Interviewer: The target is a bacterial HicB family antitoxin from a type II toxin-antitoxin system: MGDQERYDISEVSLKPSLLTVIIFPDSGRYVAKCPELDLATEMDTPHEAVEAIVQMLKEYAEDYHSREEMFARSPNRAHHKPYIDVLLECKTDWDIQELLEIKYGHLHLQPVSTGVA
The starting binder is a nanobody, numbered sequentially along its chain: QVQLVESGGGSVQAGGSLRLSCAASGQTSGIHIMGWFRQAPGKEREGVAALFVDVNIEYYADSVKGRFTVSLDNAKNTVYLQMNSLKPEDTALYYCAASSRTPVSGGGVKRTFYWGQGTQVTVSA

The two are predicted to dock like this:
């Protein structure tokens, strides 16, 4: 029986401290998209798509770090750096998962007026 | 505060099955991830499985894929770990964990991590 541990991670942060993962079906597979970093992947199930996007986040953060000067000059990628810095502080997959807000993607449908009936 | 209470641990022979339960109580509305960690003697604590509560999407460590299943009973705020085809290497103290988010003044979020007390799983050869 180990001692119970409780950590209180209080974070008052600017907007880019969380990453969004949108999961939606596409042609019998599932797409996971992270719009903040312009990353996407596609797998057979939602859980596989989440696994893949977590791995992509790790790989992208490492790549960005190793070639930071190149990415810092890119108008499309320089603004990714605050997210990369947070990802590089993660030690485990759980740490990365805590940064994710996962949502299913939906079509925005308005009810059609029934007055036409 | 959130309290996590694990149950369902025990001893089985290799190839057996166990089902762990973790009931969450208290201020549970902010929980967005629940999951399981384990720690064997002399080893570092490792993640086993996680569940993104709002979307009911699971995540597994490679060592347990295909053998373990995590699931959620929303009505009871309880997460389960079904462990099949158990191996002696699965012997460990298994901990339930939860991550909670609450808004704070000024637009940020407070993130709080909770552990259970653990439940022992022992798999004999």
């Amino acid at each position: 029986m180990g001692d119970q541990e409780r950590y209180d991670i209080s974070e008052v942060s600017l907007k880019p401290s969380l990453l969004t993962v949108i999961i939606f079906p596409d042609s019998g597979r599932y797409v996971a998209k992270c719009p903040e970093l312009d990353l996407a992947t596609e797998m057979d199930t939602p859980h596989e798509a989440v696994e893949a996007i977590v791995q992509m986040l790790k790989e992208y953060a490492e790549d960005y770090h190793s070639r930071e000067e190149m990415f810092a000059r890119s108008p499309n990628r320089a603004h990714h750096k605050p997210y990369i810095d947070v990802l590089l502080e993660c030690k485990t997959d759980w740490d990365i998962q805590e940064l994710l807000e996962i949502k299913y993607g939906h079509l925005h449908l308005q009810p059609v007026s029934t007055g036409v009936a | 505060q959130v309290q996590l209470v694990e149950s369902g641990g025990g001893s089985v022979q290799a190839g057996g099955s166990l089902r762990l339960s973790c009931a969450a109580s208290g201020q549970t509305s902010g929980i967005h991830i629940m999951g399981w960690f384990r720690q064997a003697p002399g080893k570092e604590r490792e993640g086993v499985a996680a569940l993104f509560v709002d979307v009911n999407i699971e995540y597994y460590a490679d060592s347990v894929k295909g053998r373990f299943t995590v699931s959620l009973d929303n009505a009871k705020n309880t997460v389960y770990l079904q462990m099949n085809s158990l191996k002696p290497e699965d012997t460990a103290l298994y901990y339930c964990a939860a991550s909670s988010r609450t808004p704070v003044s000024g637009g940020g979020v407070k993130r709080t991590f909770y552990w259970g007390q653990g439940t022992q799983v022992t798999v004999s050869a």
How does it sit?

Designer: Every structure and binding outcome here is computed, with nothing measured. The binder's Ile33, Phe37, Ala50, Ala97 and Phe113 surround the target's helical Trp94. CDR2 covers the target's His47, Val50 and the strand around Ile102, while CDR3 hydrogen-bonds to its Glu98.

Interviewer: Is changing arginine 101 to glutamine in CDR3 likely to make the binder stickier?

Designer: No, likely far less sticky. Arginine hydrogen-bonds to the backbone of the target's Glu98 and Leu100, and with glutamine no reliable pose emerges. The shorter, neutral side chain probably cannot replace that anchor.

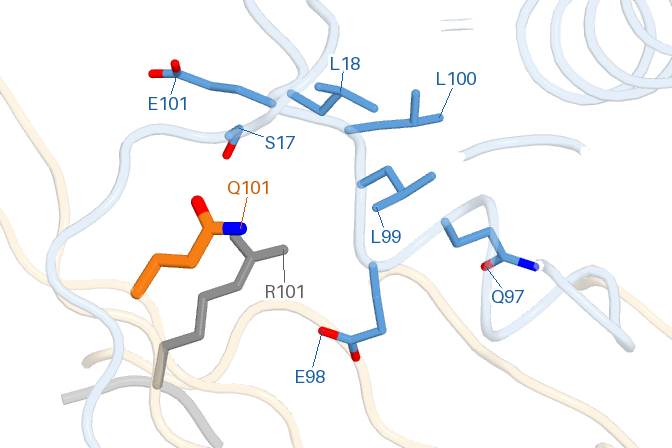
Arginine 101 to glutamine near the target's Glu98 and Leu100, with the old side chain gray, the new one orange and target residues blue. Only one of the repeated predictions is pictured each time, with dashes for its possible hydrogen bonds; only those that persist from model to model count as bonds in the text.

Interviewer: Does glutamate 58 to leucine, with valine 109 to isoleucine, favour binding or disfavour it?

Designer: The prediction favours it, making this the current lead. In CDR2, Leu58 keeps glutamate's contact with the target's His47 and adds a backbone hydrogen bond to it. In CDR3, residue 109 only grazes the target's Val12 either way. Some packing is lost elsewhere, and the binder's Asp62 nears the target's like-charged Glu51. Neither substitution can be credited alone.

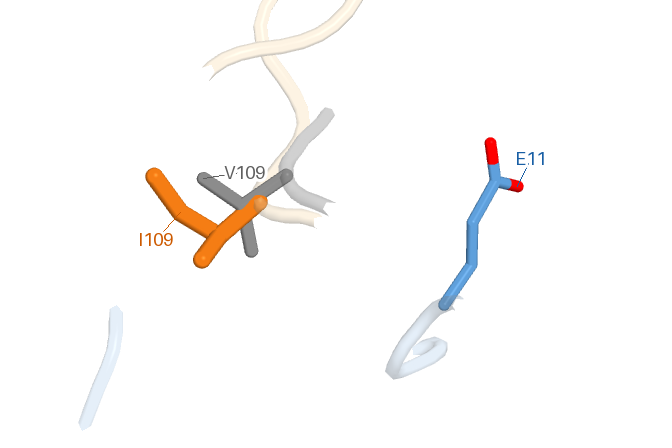
Valine 109 to isoleucine, shown with the target's Glu11.

Interviewer: How would phenylalanine 113 to threonine change the interaction?

Designer: It is predicted to strengthen it, and this becomes the current lead. The CDR3 ring rests against the target's Trp94, whereas threonine hydrogen-bonds to its Glu98. A hydroxyl for that carboxylate seems worth more than the aromatic packing.

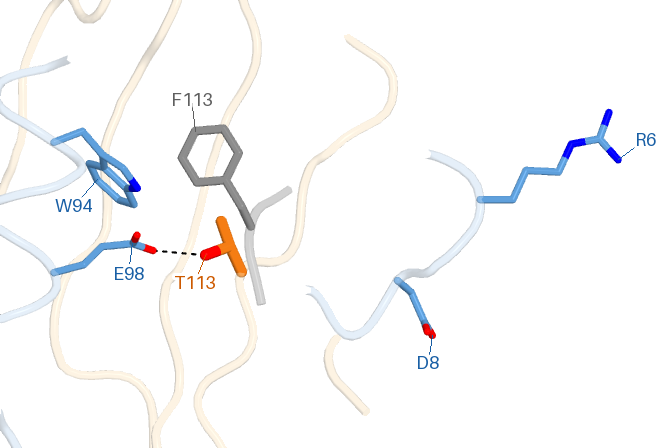
Phenylalanine 113 to threonine, with the target's Trp94 and Glu98.

Interviewer: What is the verdict on alanine 50 to glycine plus arginine 101 to isoleucine: tighter, looser or the same?

Designer: Much looser, by prediction, with no dependable pose. Glycine removes a CDR2 methyl group from the target's Trp94, and isoleucine cannot make arginine's hydrogen bonds. The earlier glutamine result suggests that losing arginine could suffice, though this trial cannot separate the two.

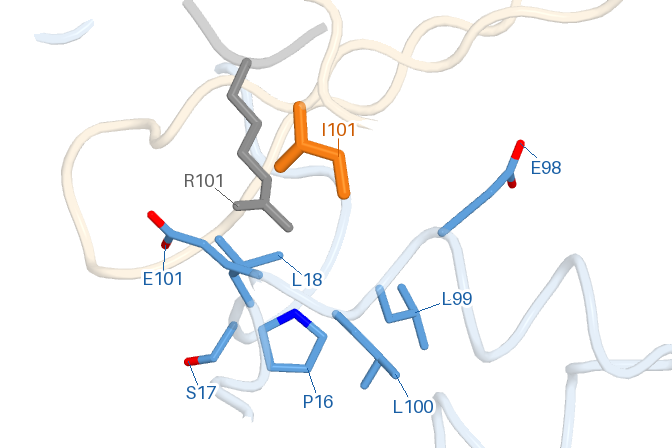
Arginine 101 to isoleucine, with the target's Glu98 and Leu100.

Interviewer: Could glycine 35 to alanine, with alanine 97 to serine, give a tighter hold?

Designer: No, the expected hold is far looser, and the binder finds no convincing placement. Gly35 in CDR1 skims the target's Trp94, and Ala97 in CDR3 lies against it. An added methyl may crowd the ring, or a hydroxyl may suit it poorly.

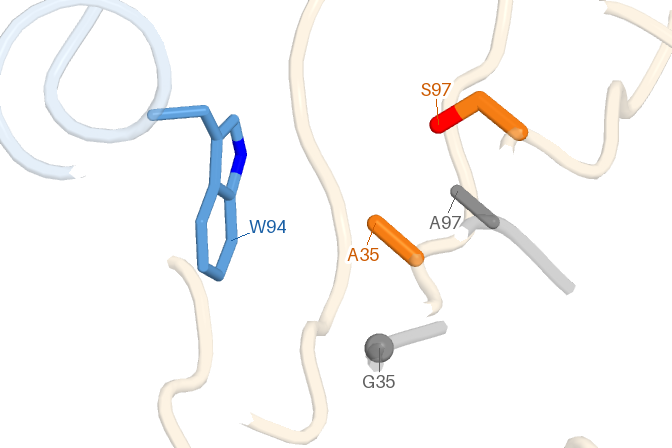
Glycine 35 to alanine and alanine 97 to serine, around the target's Trp94.

Interviewer: Is valine 55 to threonine likely to make it stickier?

Designer: No, likely unchanged, so valine stays. Both residues pack from CDR2 against the target's Ile102 and Tyr104, with a backbone hydrogen bond to Tyr104. Their similar branched shapes probably explain the tie.

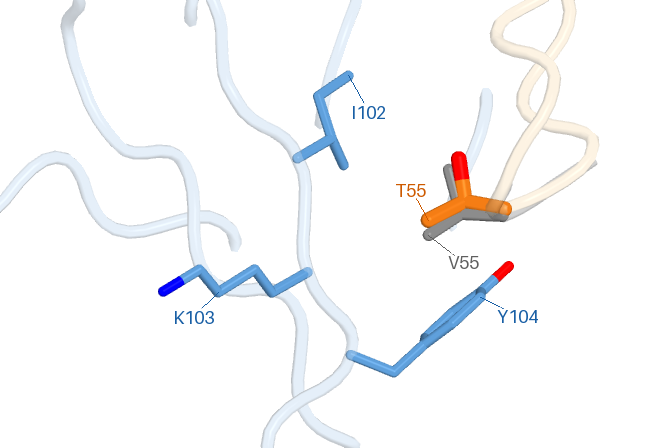
Valine 55 to threonine, beside the target's Ile102, Lys103 and Tyr104.

Interviewer: Does isoleucine 33 to tyrosine favour binding?

Designer: The prediction strongly disfavours it. This CDR1 isoleucine nestles against the target's Trp94 and Gln97, while tyrosine leaves the pose unresolved. Its ring is presumably too large for the space.

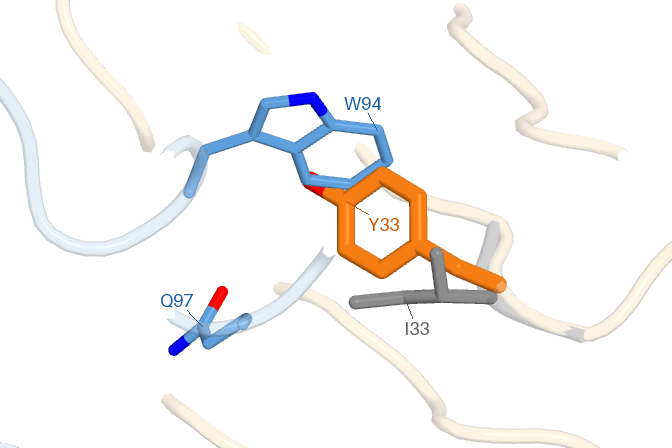
Isoleucine 33 to tyrosine, laid onto the earlier design's pose by the target's Trp94 and Gln97.

Interviewer: How would isoleucine 33 to threonine, together with tyrosine 59 to proline, change things?

Designer: They would weaken the modelled interaction greatly. Thr33 still meets the target's Trp94 but loses Gln97. In CDR2, Tyr59 packs against the target's Glu51, Asp93 and Gln97 and hydrogen-bonds to Asp93; proline loses that bond and makes only glancing contact. The pose shifts, and either substitution could be responsible.

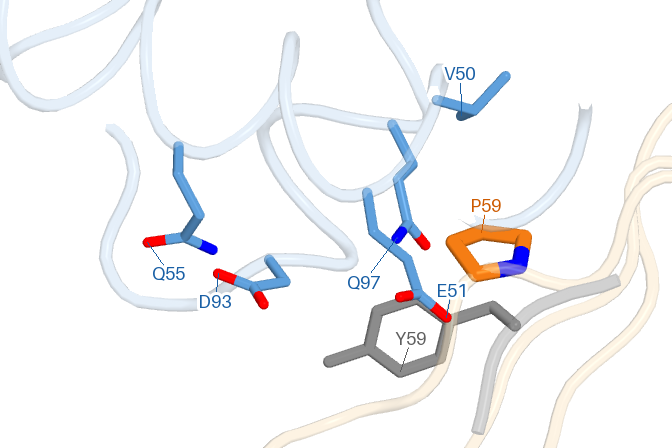
Tyrosine 59 to proline, with the target's Glu51, Asp93 and Gln97.

Interviewer: And glycine 108 to threonine: tighter, looser or the same?

Designer: About the same in the prediction, so it is not kept. This CDR3 glycine has no consistent partner, whereas threonine touches the target's Ser13. The binder's Arg45 also approaches the target's Arg6, and their like charges might offset any gain.

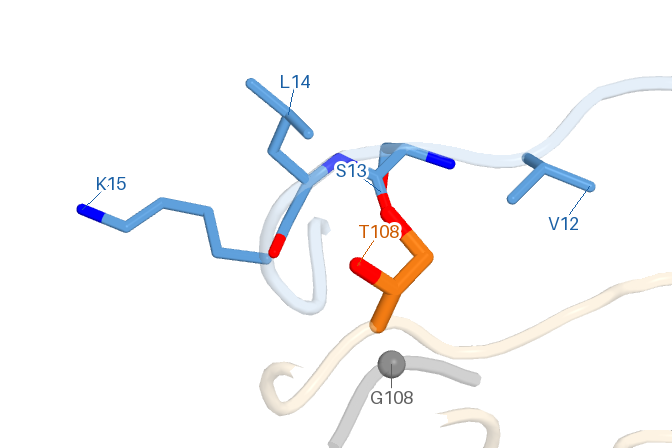
Glycine 108 to threonine, near the target's Ser13 and Lys15.

Interviewer: Could alanine 50 to leucine tighten the hold?

Designer: No, a far looser hold is predicted, without a trustworthy pose. Alanine already sits against the target's Trp94, so a larger hydrophobic group may have nowhere to go.

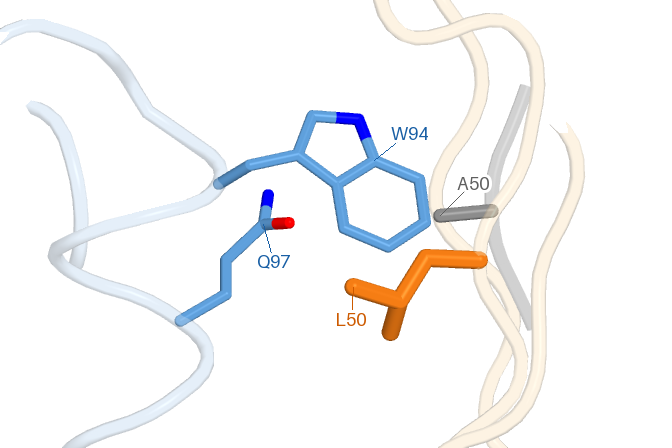
Alanine 50 to leucine, with the target's Trp94 and Gln97.

Interviewer: Is isoleucine 33 to leucine likely to make the binder stickier?

Designer: Yes, likely stickier, and it becomes the current lead. Leucine keeps the contacts with the target's Trp94 and Gln97 and also reaches Glu98. Branching farther from the backbone apparently fits this helix face better, without tyrosine's bulk.

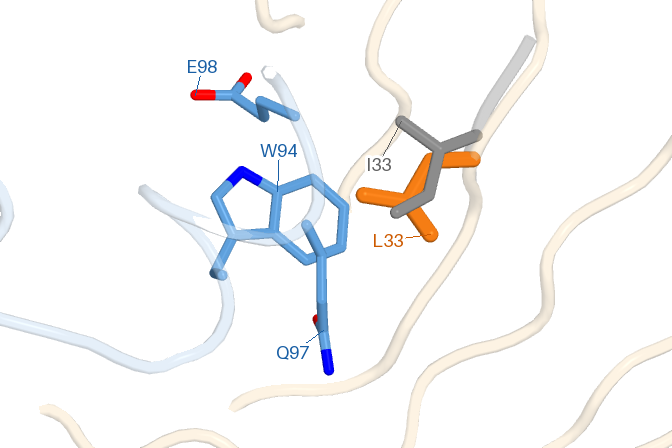
Isoleucine 33 to leucine, against the target's Trp94, Gln97 and Glu98.

Interviewer: Does the binder's alanine 98 to glycine favour binding or disfavour it?

Designer: Neither, the prediction suggests, so alanine remains. Both only brush the target's Trp94 from CDR3, so this methyl group seems to contribute little.

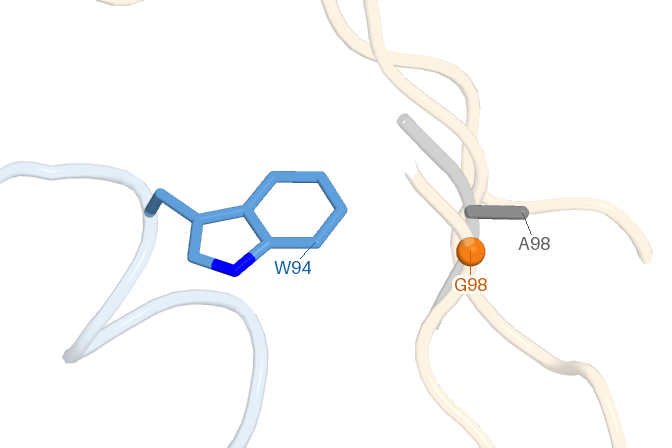
Alanine 98 to glycine, near the target's Trp94.

Interviewer: How would alanine 50 to aspartate change the interaction?

Designer: It likely wouldn't change it, and the current lead stands. Aspartate keeps contact with the target's Trp94 and hydrogen-bonds to its Gln97. Elsewhere, the binder's Tyr59 gains a hydrogen bond to the target's Gln55, while Ile57 loses the target's Pro46. Aspartate may be tolerated where leucine is not because it is somewhat smaller and finds a polar partner.

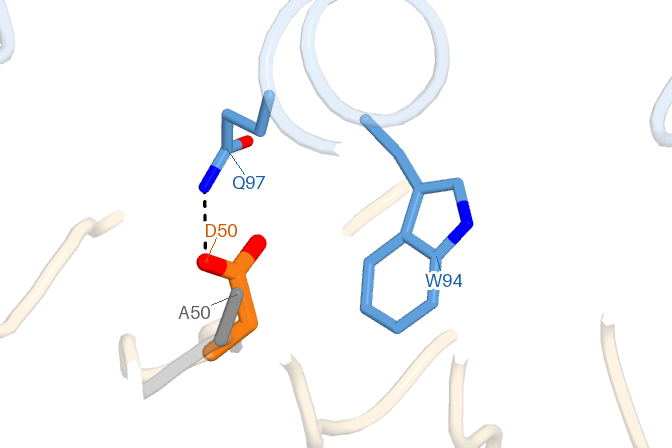
Aspartate replacing alanine 50, beside the target's Trp94 and Gln97.

Interviewer: What is the verdict on leucine 58 to tyrosine?

Designer: The same predicted binding, so leucine stays. Both side chains lean on the target's His47, and the hydrogen bond persists, as it comes from the backbone. The binder's Ile57 loses touch with the target's Ile23, at no evident cost.

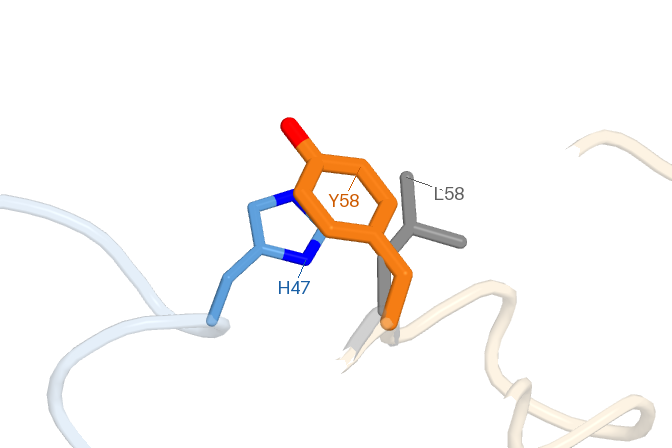
Leucine 58 to tyrosine, next to the target's His47.

Interviewer: Could leucine 33 to phenylalanine give a tighter hold?

Designer: No, the computed hold is much looser, with no settled pose to replace leucine's fit against the target's Trp94, Gln97 and Glu98. Since tyrosine fares similarly, the ring itself is the probable obstacle, rather than the hydroxyl.

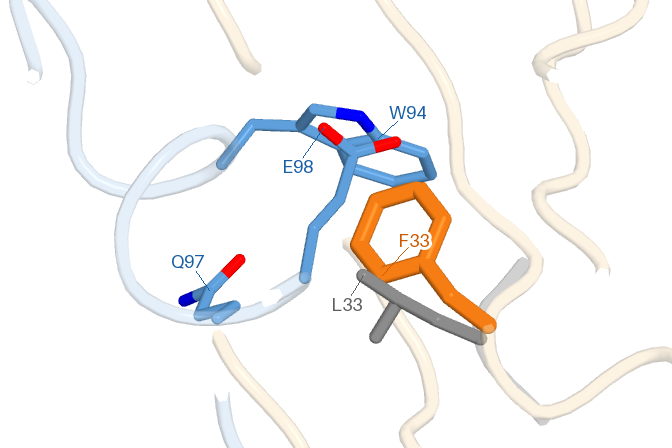
Leucine 33 to phenylalanine, laid onto the earlier design's pose by the target's Trp94, Gln97 and Glu98.

Interviewer: Which design comes out best overall?

Designer: The one combining isoleucine 33 to leucine, glutamate 58 to leucine, valine 109 to isoleucine and phenylalanine 113 to threonine. It has a confidently modelled interface and is predicted to bind far better than the start.
Its sequence is: QVQLVESGGGSVQAGGSLRLSCAASGQTSGIHLMGWFRQAPGKEREGVAALFVDVNILYYADSVKGRFTVSLDNAKNTVYLQMNSLKPEDTALYYCAASSRTPVSGGGIKRTTYWGQGTQVTVSA

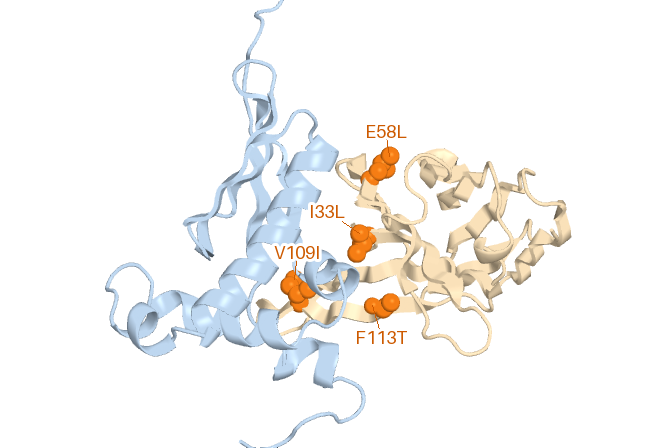
The whole final complex, with the target pale blue, the binder pale orange and side chains that differ from the start as orange spheres.

Interviewer: What does this target want from a binder?

Designer: The predictions favour a snug pocket around its Trp94, built from the binder's Leu33, Phe37 and small residues at 35, 50 and 97. They also favour polar anchors: Arg101 for the target's backbone at Glu98 and Leu100, and the hydroxyls of Ser99 and Thr113 for Glu98. In CDR2, Phe52 and Ile57 supply hydrophobic packing, and Tyr59 bonds to the target's Asp93. The binder's positions 55, 58, 98 and 108 tolerate the alternatives tried. The predictions warn against aromatic rings at 33, leucine at 50 and replacing Arg101.